Substitutions in a minibinder against D-ribose pyranase

An arginine on a strand near the C-terminus marks this site on D-ribose pyranase from Shouchella clausii, offering a binder a positive charge, hydrogen bonds and a long side chain to pack against. All structures and binding changes here are computed predictions, not measurements.

Target sequence: MKKLGILNRDIARVLASLGHTDQIVIADCGLPIPSNVECIDLSIRLGVPNFVDVLTEVLADMEVELMMAATEVRTESPSIHQELENRQISIRYLPHDELKAETSKAKAIIRTGECAPYANVILRAGVIF

Starting 63-residue minibinder: GSERERIEREFERAEAEYRAVMAELKARKRAGMDNDDPETRALYDEDWRLYRELNRLKALLAQ

Structure prediction before any mutation:
């Protein structure tokens, strides 16, 4: 059964197209966006929308089996780190440079207005059974 | 062909290993285990290897 849905049509379309192990990214306002990846830019101004609000809405509509985030978020943005840990989803931390390289494989990158450093997460789609 | 059948068997084995690793990672997360624990780090490394292998095999099967 479909949960109460995201109104953003580009996000809804991308989530509907995801297969098992496909990945999307939720990014802060500073993450470089690879030219080969669709960018859904939600940013309005610095801080708006924030990372946590966007993450919460996406996770309500997407089955996620793995998250990946930068190791640096643990020390540089501890409230973001805690929000990721609070989701109780398996999470791999890797150096920010390696995370950036992995984003080139994403189906889409959802860009937020988030200003906290390293507030980026790769979400890998799980199965709905 | 028999080459496609070989690739399909490889995919099935890799997918089974991937699901086992993901299930163990999920269990460890629910148990509150430290991500930096060496066994947990090894499982994440194995996930990375299997994830890449699955995507390679999917590409071959799509030809």
């Amino acid at each position: 059964m479909k949960k109460l849905g995201i109104l953003n049509r580009d996000i809804a379309r991308v989530l509907a197209s995801l297969g098992h192990t496909d990945q999307i990214v939720i990014a802060d306002c500073g993450l470089p966006i690879p030219s080969n990846v669709e960018c859904i830019d939600l940013s309005i101004r610095l801080g708006v929308p924030n990372f946590v609000d966007v993450l919460t809405e996406v996770l309500a509509d997407m089955e996620v089996e793995l998250m990946m985030a930068a190791t640096e978020v643990r020390t540089e943005s501890p409230s973001i780190h805690q929000e990721l840990e609070n989701r109780q989803i398996s999470i791999r931390y890797l150096p920010h440079d390696e995370l950036k390289a992995e984003t080139s494989k994403a189906k889409a990158i959802i860009r937020t207005g988030e200003c906290a450093p390293y507030a980026n997460v790769i979400l890998r789609a799980g199965v709905i059974f | 062909g028999s080459e496609r059948e070989r690739i399909e068997r490889e995919f099935e084995r890799a997918e089974a290993e991937y699901r086992a690793v993901m299930a163990e990672l999920k269990a460890r997360k629910r148990a509150g285990m430290d991500n930096d624990d060496p066994e947990t780090r090894a499982l994440y490394d194995e996930d990375w290897r299997l994830y890449r292998e699955l995507n390679r095999l999917k590409a071959l099967l799509a030809q």

That arginine, target R124, meets binder Y18, D47 and Y51. Elsewhere, Y44 on the binder's second helix lies against target L66 and S90 to R92, while K29 on its first helix pairs with target E85. Each mutant is made from, and compared with, the best design so far, called the parent.

Against the target, the N35S+E39A+Y51W mutant is predicted to perform better than the parent. On the second helix, W51 keeps the tyrosine's packing against target T21, Q23 and R124, reaches K105 and hydrogen bonds to the T21 backbone. In the binder's loop, position 35 trades a hydrogen bond to the target I91 backbone for one to R74, while position 39 has no steady contact either way. The larger ring plausibly helps, though its share is not isolated. All three substitutions carry forward.

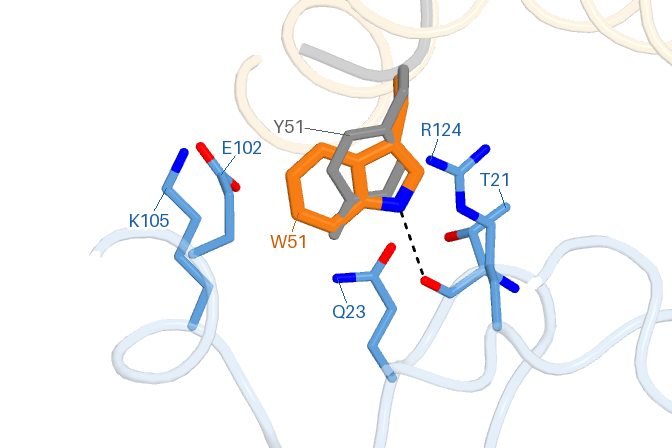
Y51W beside target T21, Q23, K105 and R124, with the old side chain gray, the new one orange and target residues blue. Each close-up shows one of several predicted models, with close polar atoms joined by dashes; the text follows the consensus of the predictions, so the two can differ.

For Y44E, the predicted verdict is a large loss. The tyrosine packs against target L66, S90, I91 and R92 and hydrogen bonds to the I91 backbone, whereas glutamate keeps only the packing with R92. Binder K29 also loses its salt bridge to target E85. A short, charged side chain probably covers this partly hydrophobic patch poorly. The parent stays.

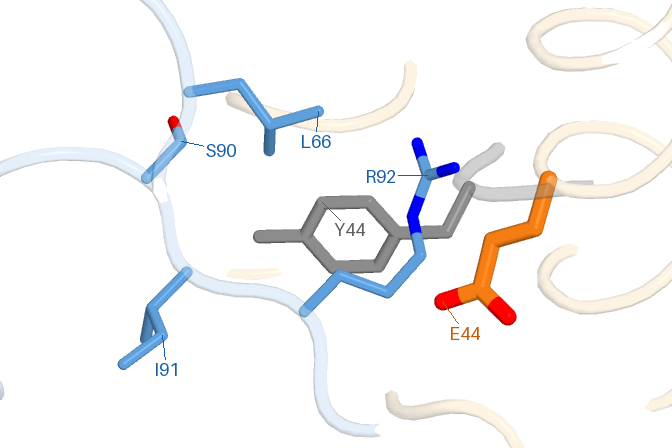
Y44E beside target L66, S90, I91 and R92.

If the binder takes on Y44F, its predicted engagement with the target is enhanced. The ring still rests on target L66, I91 and R92. The S90 contact and the hydrogen bond to I91 go, and the backbone of F44 now bonds to target R92. This suggests that the patch rewards the ring and has no need of the hydroxyl. F44 joins the parent.

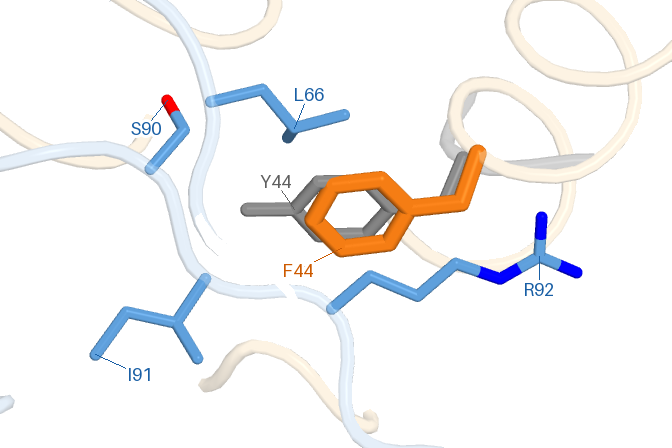
Y44F with target L66, S90, I91 and R92.

Note: F11Y+K26R+N55E is expected to weaken the complex. On the first helix, position 11 still has no steady contact and position 26 still only grazes target S90. On the second, N55 brushes target T21, but E55 puts a negative charge near target D22. That repulsion may contribute, as may the lost hydrogen bond from binder K58 to the target H20 backbone. None is kept.

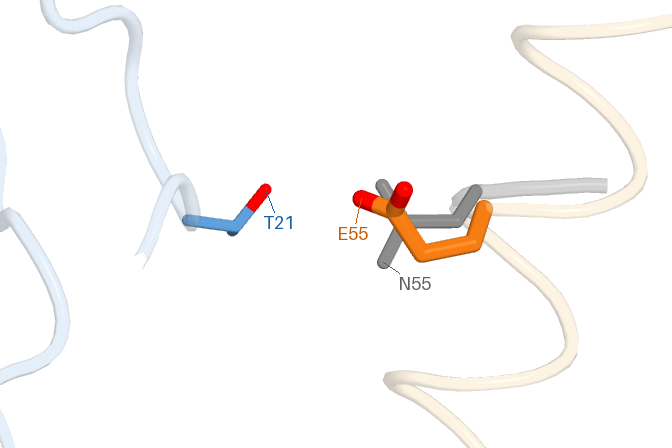
N55E beside target T21.

Owing to K29R+W48M+W51Y, the modelled complex weakens greatly. R29 keeps the lysine's salt bridge to target E85 and its packing along Q88 to S90, adding a bond to the E85 backbone. On the second helix, M48 touches target E102 as the tryptophan does. Y51 gains a hydrogen bond to target Q23 but loses K105 and the T21 backbone bond. Removing two broad rings may be the cost. The parent stays.

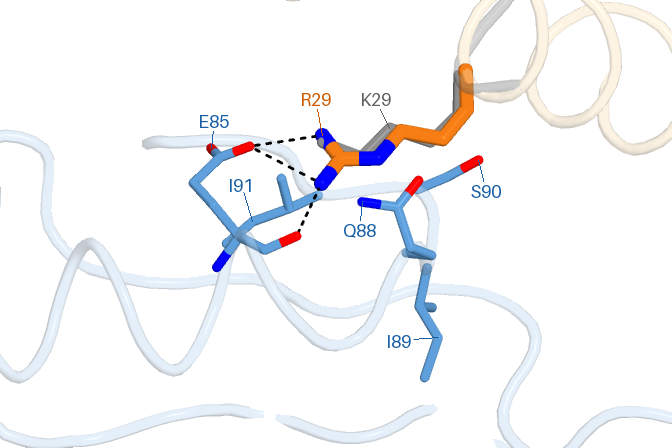
K29R with target E85, Q88, I89, S90 and I91.

The W48M+W51Y form is predicted to perform far worse than the parent, so a large loss does not require K29R. M48 only skims target M68, R92 and E102, and Y51 again lacks the contacts with target K105 and the T21 backbone. A new salt bridge from binder R52 to target E102 does not compensate. At least one tryptophan appears important, and both are retained.

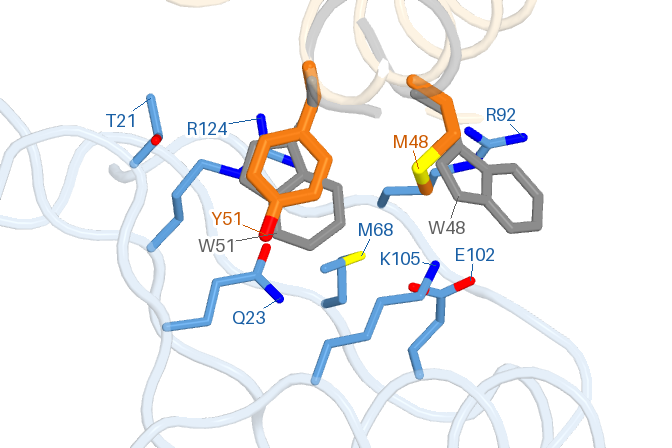
W48M+W51Y among target T21, Q23, M68, R92, E102, K105 and R124.

The computed verdict on S35V+W48R is a large loss. In the parent, S35 lightly touches target R74, I91 and Y93, and W48 rests against target E102. The mutant cannot be placed reliably on the target, so contacts cannot explain the result. It is dropped.

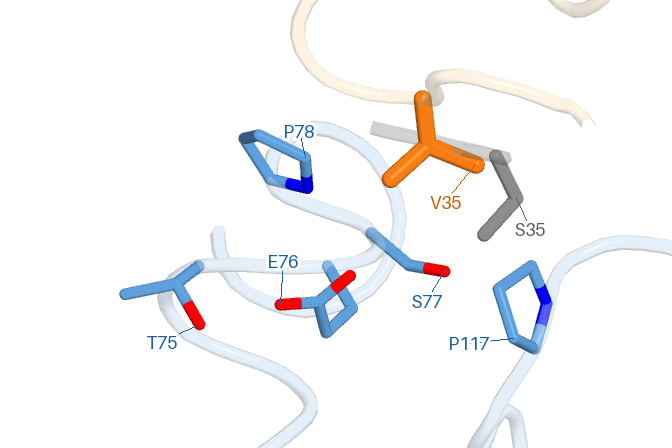
S35V, with the old binder laid onto the new pose, near target T75, E76, S77, P78 and P117.

If the binder takes on M22H+F44E, its engagement is expected to be severely impaired. The parent's M22, on the first helix, packs against target E65, and F44 covers target L66, I91 and R92. Again no trustworthy arrangement emerges. The result fits the earlier loss with glutamate at 44, though the histidine's part is unknown. Neither is kept.

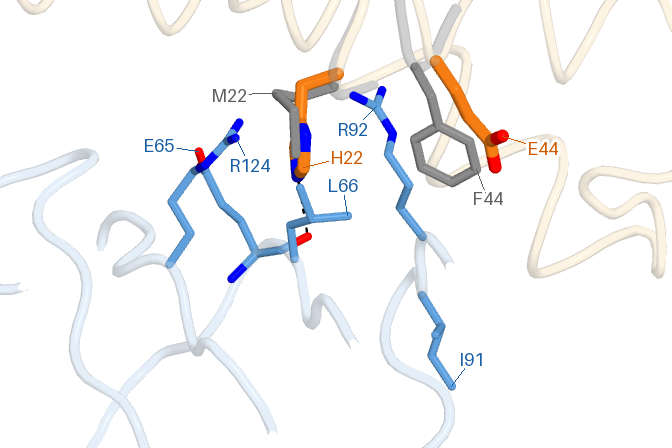
M22H+F44E with target E65, L66, I91, R92 and R124.

Note: K29W+D36Q+W48E is expected to weaken the complex greatly. W29 packs along target E85 and I89 to I91 but cannot form the lysine's salt bridge, and Q36 in the loop gives up the bridge to target R74. E48 pairs with target R92 yet sits near the like charge of E102, while binder F44 loses hold of target L66 and I91. Poorer charge matching and lost packing may both contribute. The parent stays.

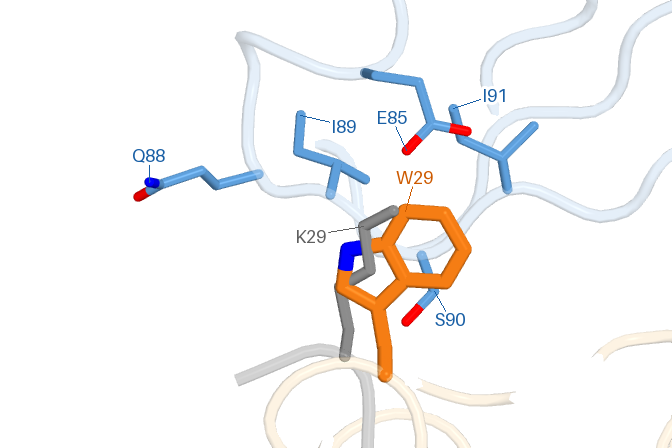
K29W beside target E85, Q88, I89, S90 and I91.

With E15D, the modelled complex holds about as well as before. E15, on the first helix, only grazes target H20, and the shorter aspartate makes no steady contact. Binder Y18 loses its packing with H20, while binder W48 gains a hydrogen bond to target E102. Position 15 seems peripheral, and the parent keeps its glutamate.

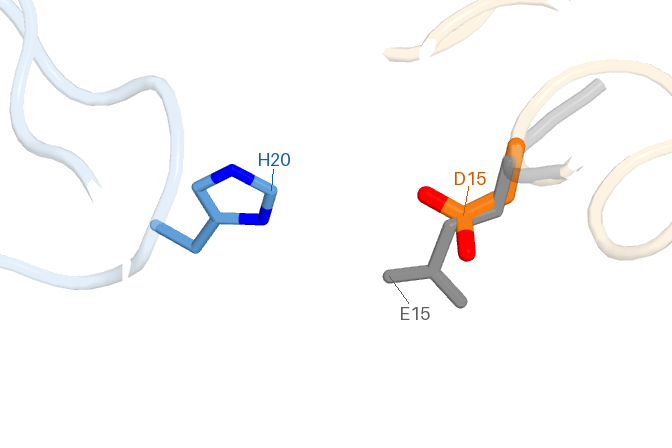
E15D beside target H20.

Against the target, F44W+N55H is predicted to perform worse than the parent. W44 covers target L66 and S90 to R92, and H55 turns a glancing touch on target T21 into packing and hydrogen bonds. However, target R92 loses its bond to the backbone of binder position 44 and its salt bridge with binder D45, and target S90 loses its bond to the binder L25 backbone. The bulkier ring may displace its neighbours, but the two effects are not separated. Neither is kept.

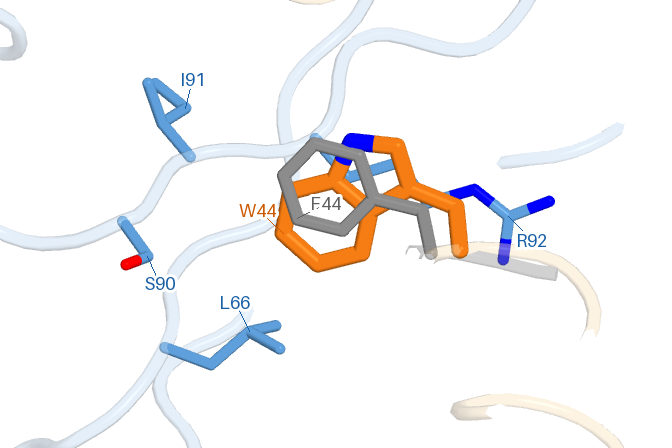
F44W with target L66, S90, I91 and R92.

For A14V+M22I, the predicted verdict is a slight gain. Both positions lie on the first helix, where 14 has no steady target contact before or after, and I22 packs against target E65 as methionine does. The contacts do not explain the difference. Both substitutions carry forward.

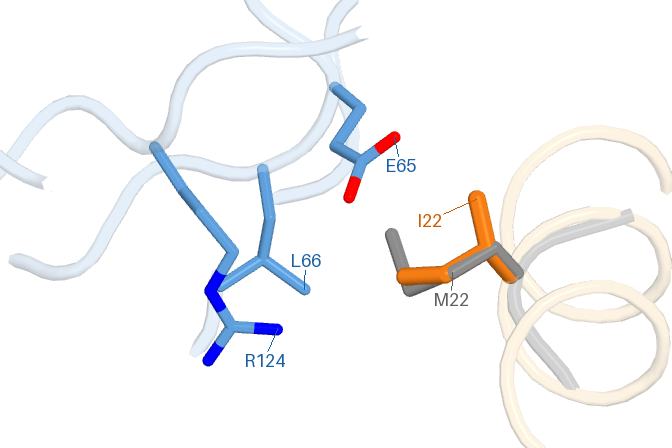
M22I beside target E65, L66 and R124.

If the binder takes on K29R+D45Q+W51Y, its predicted engagement is impaired. R29 preserves the salt bridge to target E85 but leaves Q88, and neutral Q45, on the second helix, loses the bridge to target R92. Y51 keeps the bond to the target T21 backbone this time, yet still misses K105. If tryptophan is better here, its reach is a more consistent explanation than that bond. The parent stays.

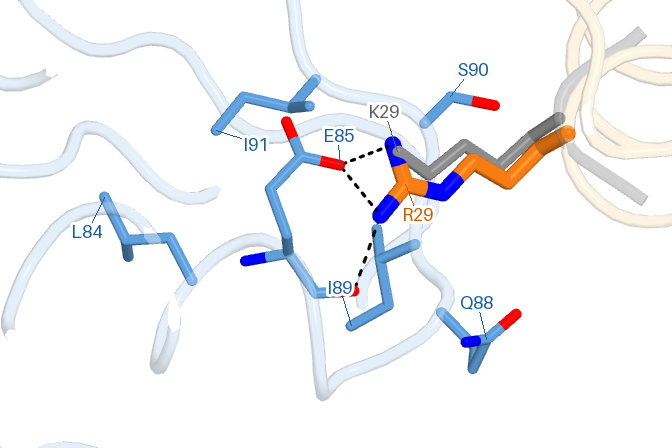
K29R among target L84, E85, Q88, I89, S90 and I91.

Note: A39E+N55G is expected to weaken the complex. Position 39 has no steady target contact in either form, and G55 loses only a light touch on target T21. The contacts explain little, although glycine may destabilize the second helix. Neither is kept.

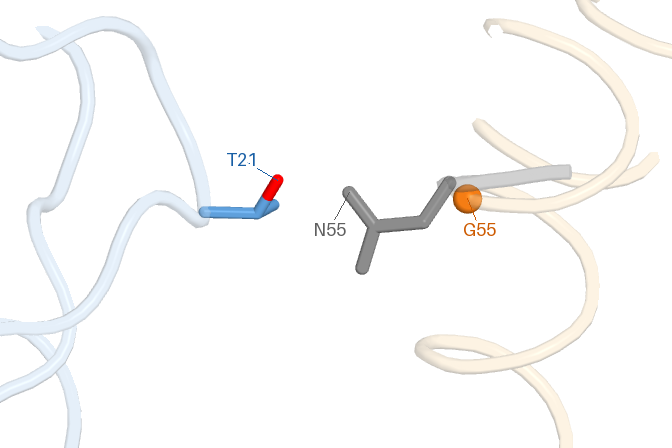
N55G beside target T21.

Owing to K29R+S35D+W51H, the computed complex weakens greatly. In this parent, S35 hydrogen bonds to target R74 and packs against Y93, whereas D35 loses both and brings its negative charge near target E85. H51 keeps the tryptophan's contacts except target K105, and R29 holds target E85 but loses Q88. Repulsion at the loop and a smaller ring are plausible causes. The mutant is dropped.

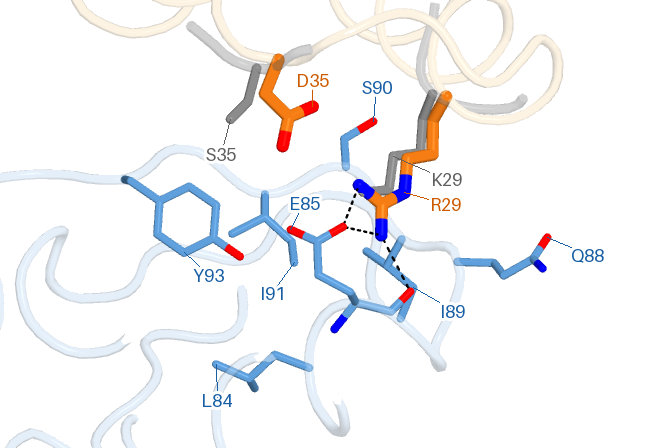
K29R+S35D with target E85, Q88, I89, S90, I91 and Y93.

The best design overall carries A14V+M22I+N35S+E39A+Y44F+Y51W. It is predicted to bind far better than the starting design, and its interface is modelled with confidence.

Final sequence: GSERERIEREFERVEAEYRAVIAELKARKRAGMDSDDPATRALFDEDWRLWRELNRLKALLAQ

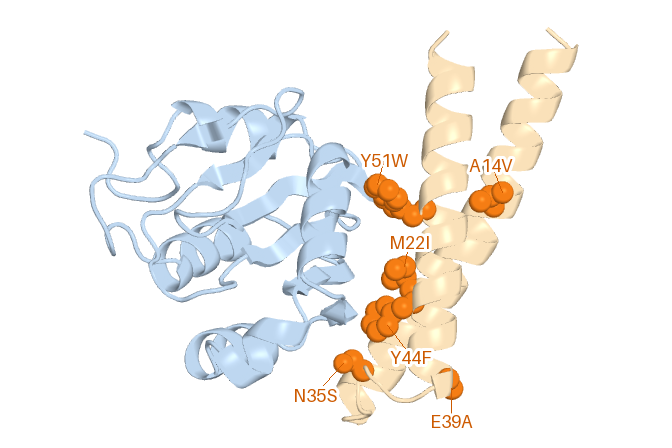
The whole final complex, with the target pale blue, the binder pale orange and side chains that differ from the start as orange spheres.

The predictions favor two aromatic anchors on the binder's second helix. Phenylalanine at 44, over target L66, I91 and R92, has the clearest support because it improves the design as a lone substitution. Tryptophan at 51 spans target T21, Q23, K105 and R124, though it is only tested alongside other changes. W48 also seems worth keeping despite its sparse contacts, since every combination that replaces it fares far worse.

Around these rings, the favored design matches the target's charges, pairing binder K29 with target E85, and binder D36, D45 and D47 with target R74, R92 and R124 respectively. Binder S35 offers a small, neutral hydrogen bonding partner to R74. Binder Y18 bonds to target E65 and R124, and binder K58 to target H20 and T21, though neither binder position is varied.

The predictions argue most directly against glutamate at binder position 44. On the weaker evidence of combined substitutions, they also disfavor tryptophan at 44, smaller rings at 51, glycine at 55, broken salt bridges, and acidic side chains at 35, 48 or 55, which sit near target E85, E102 and D22 respectively.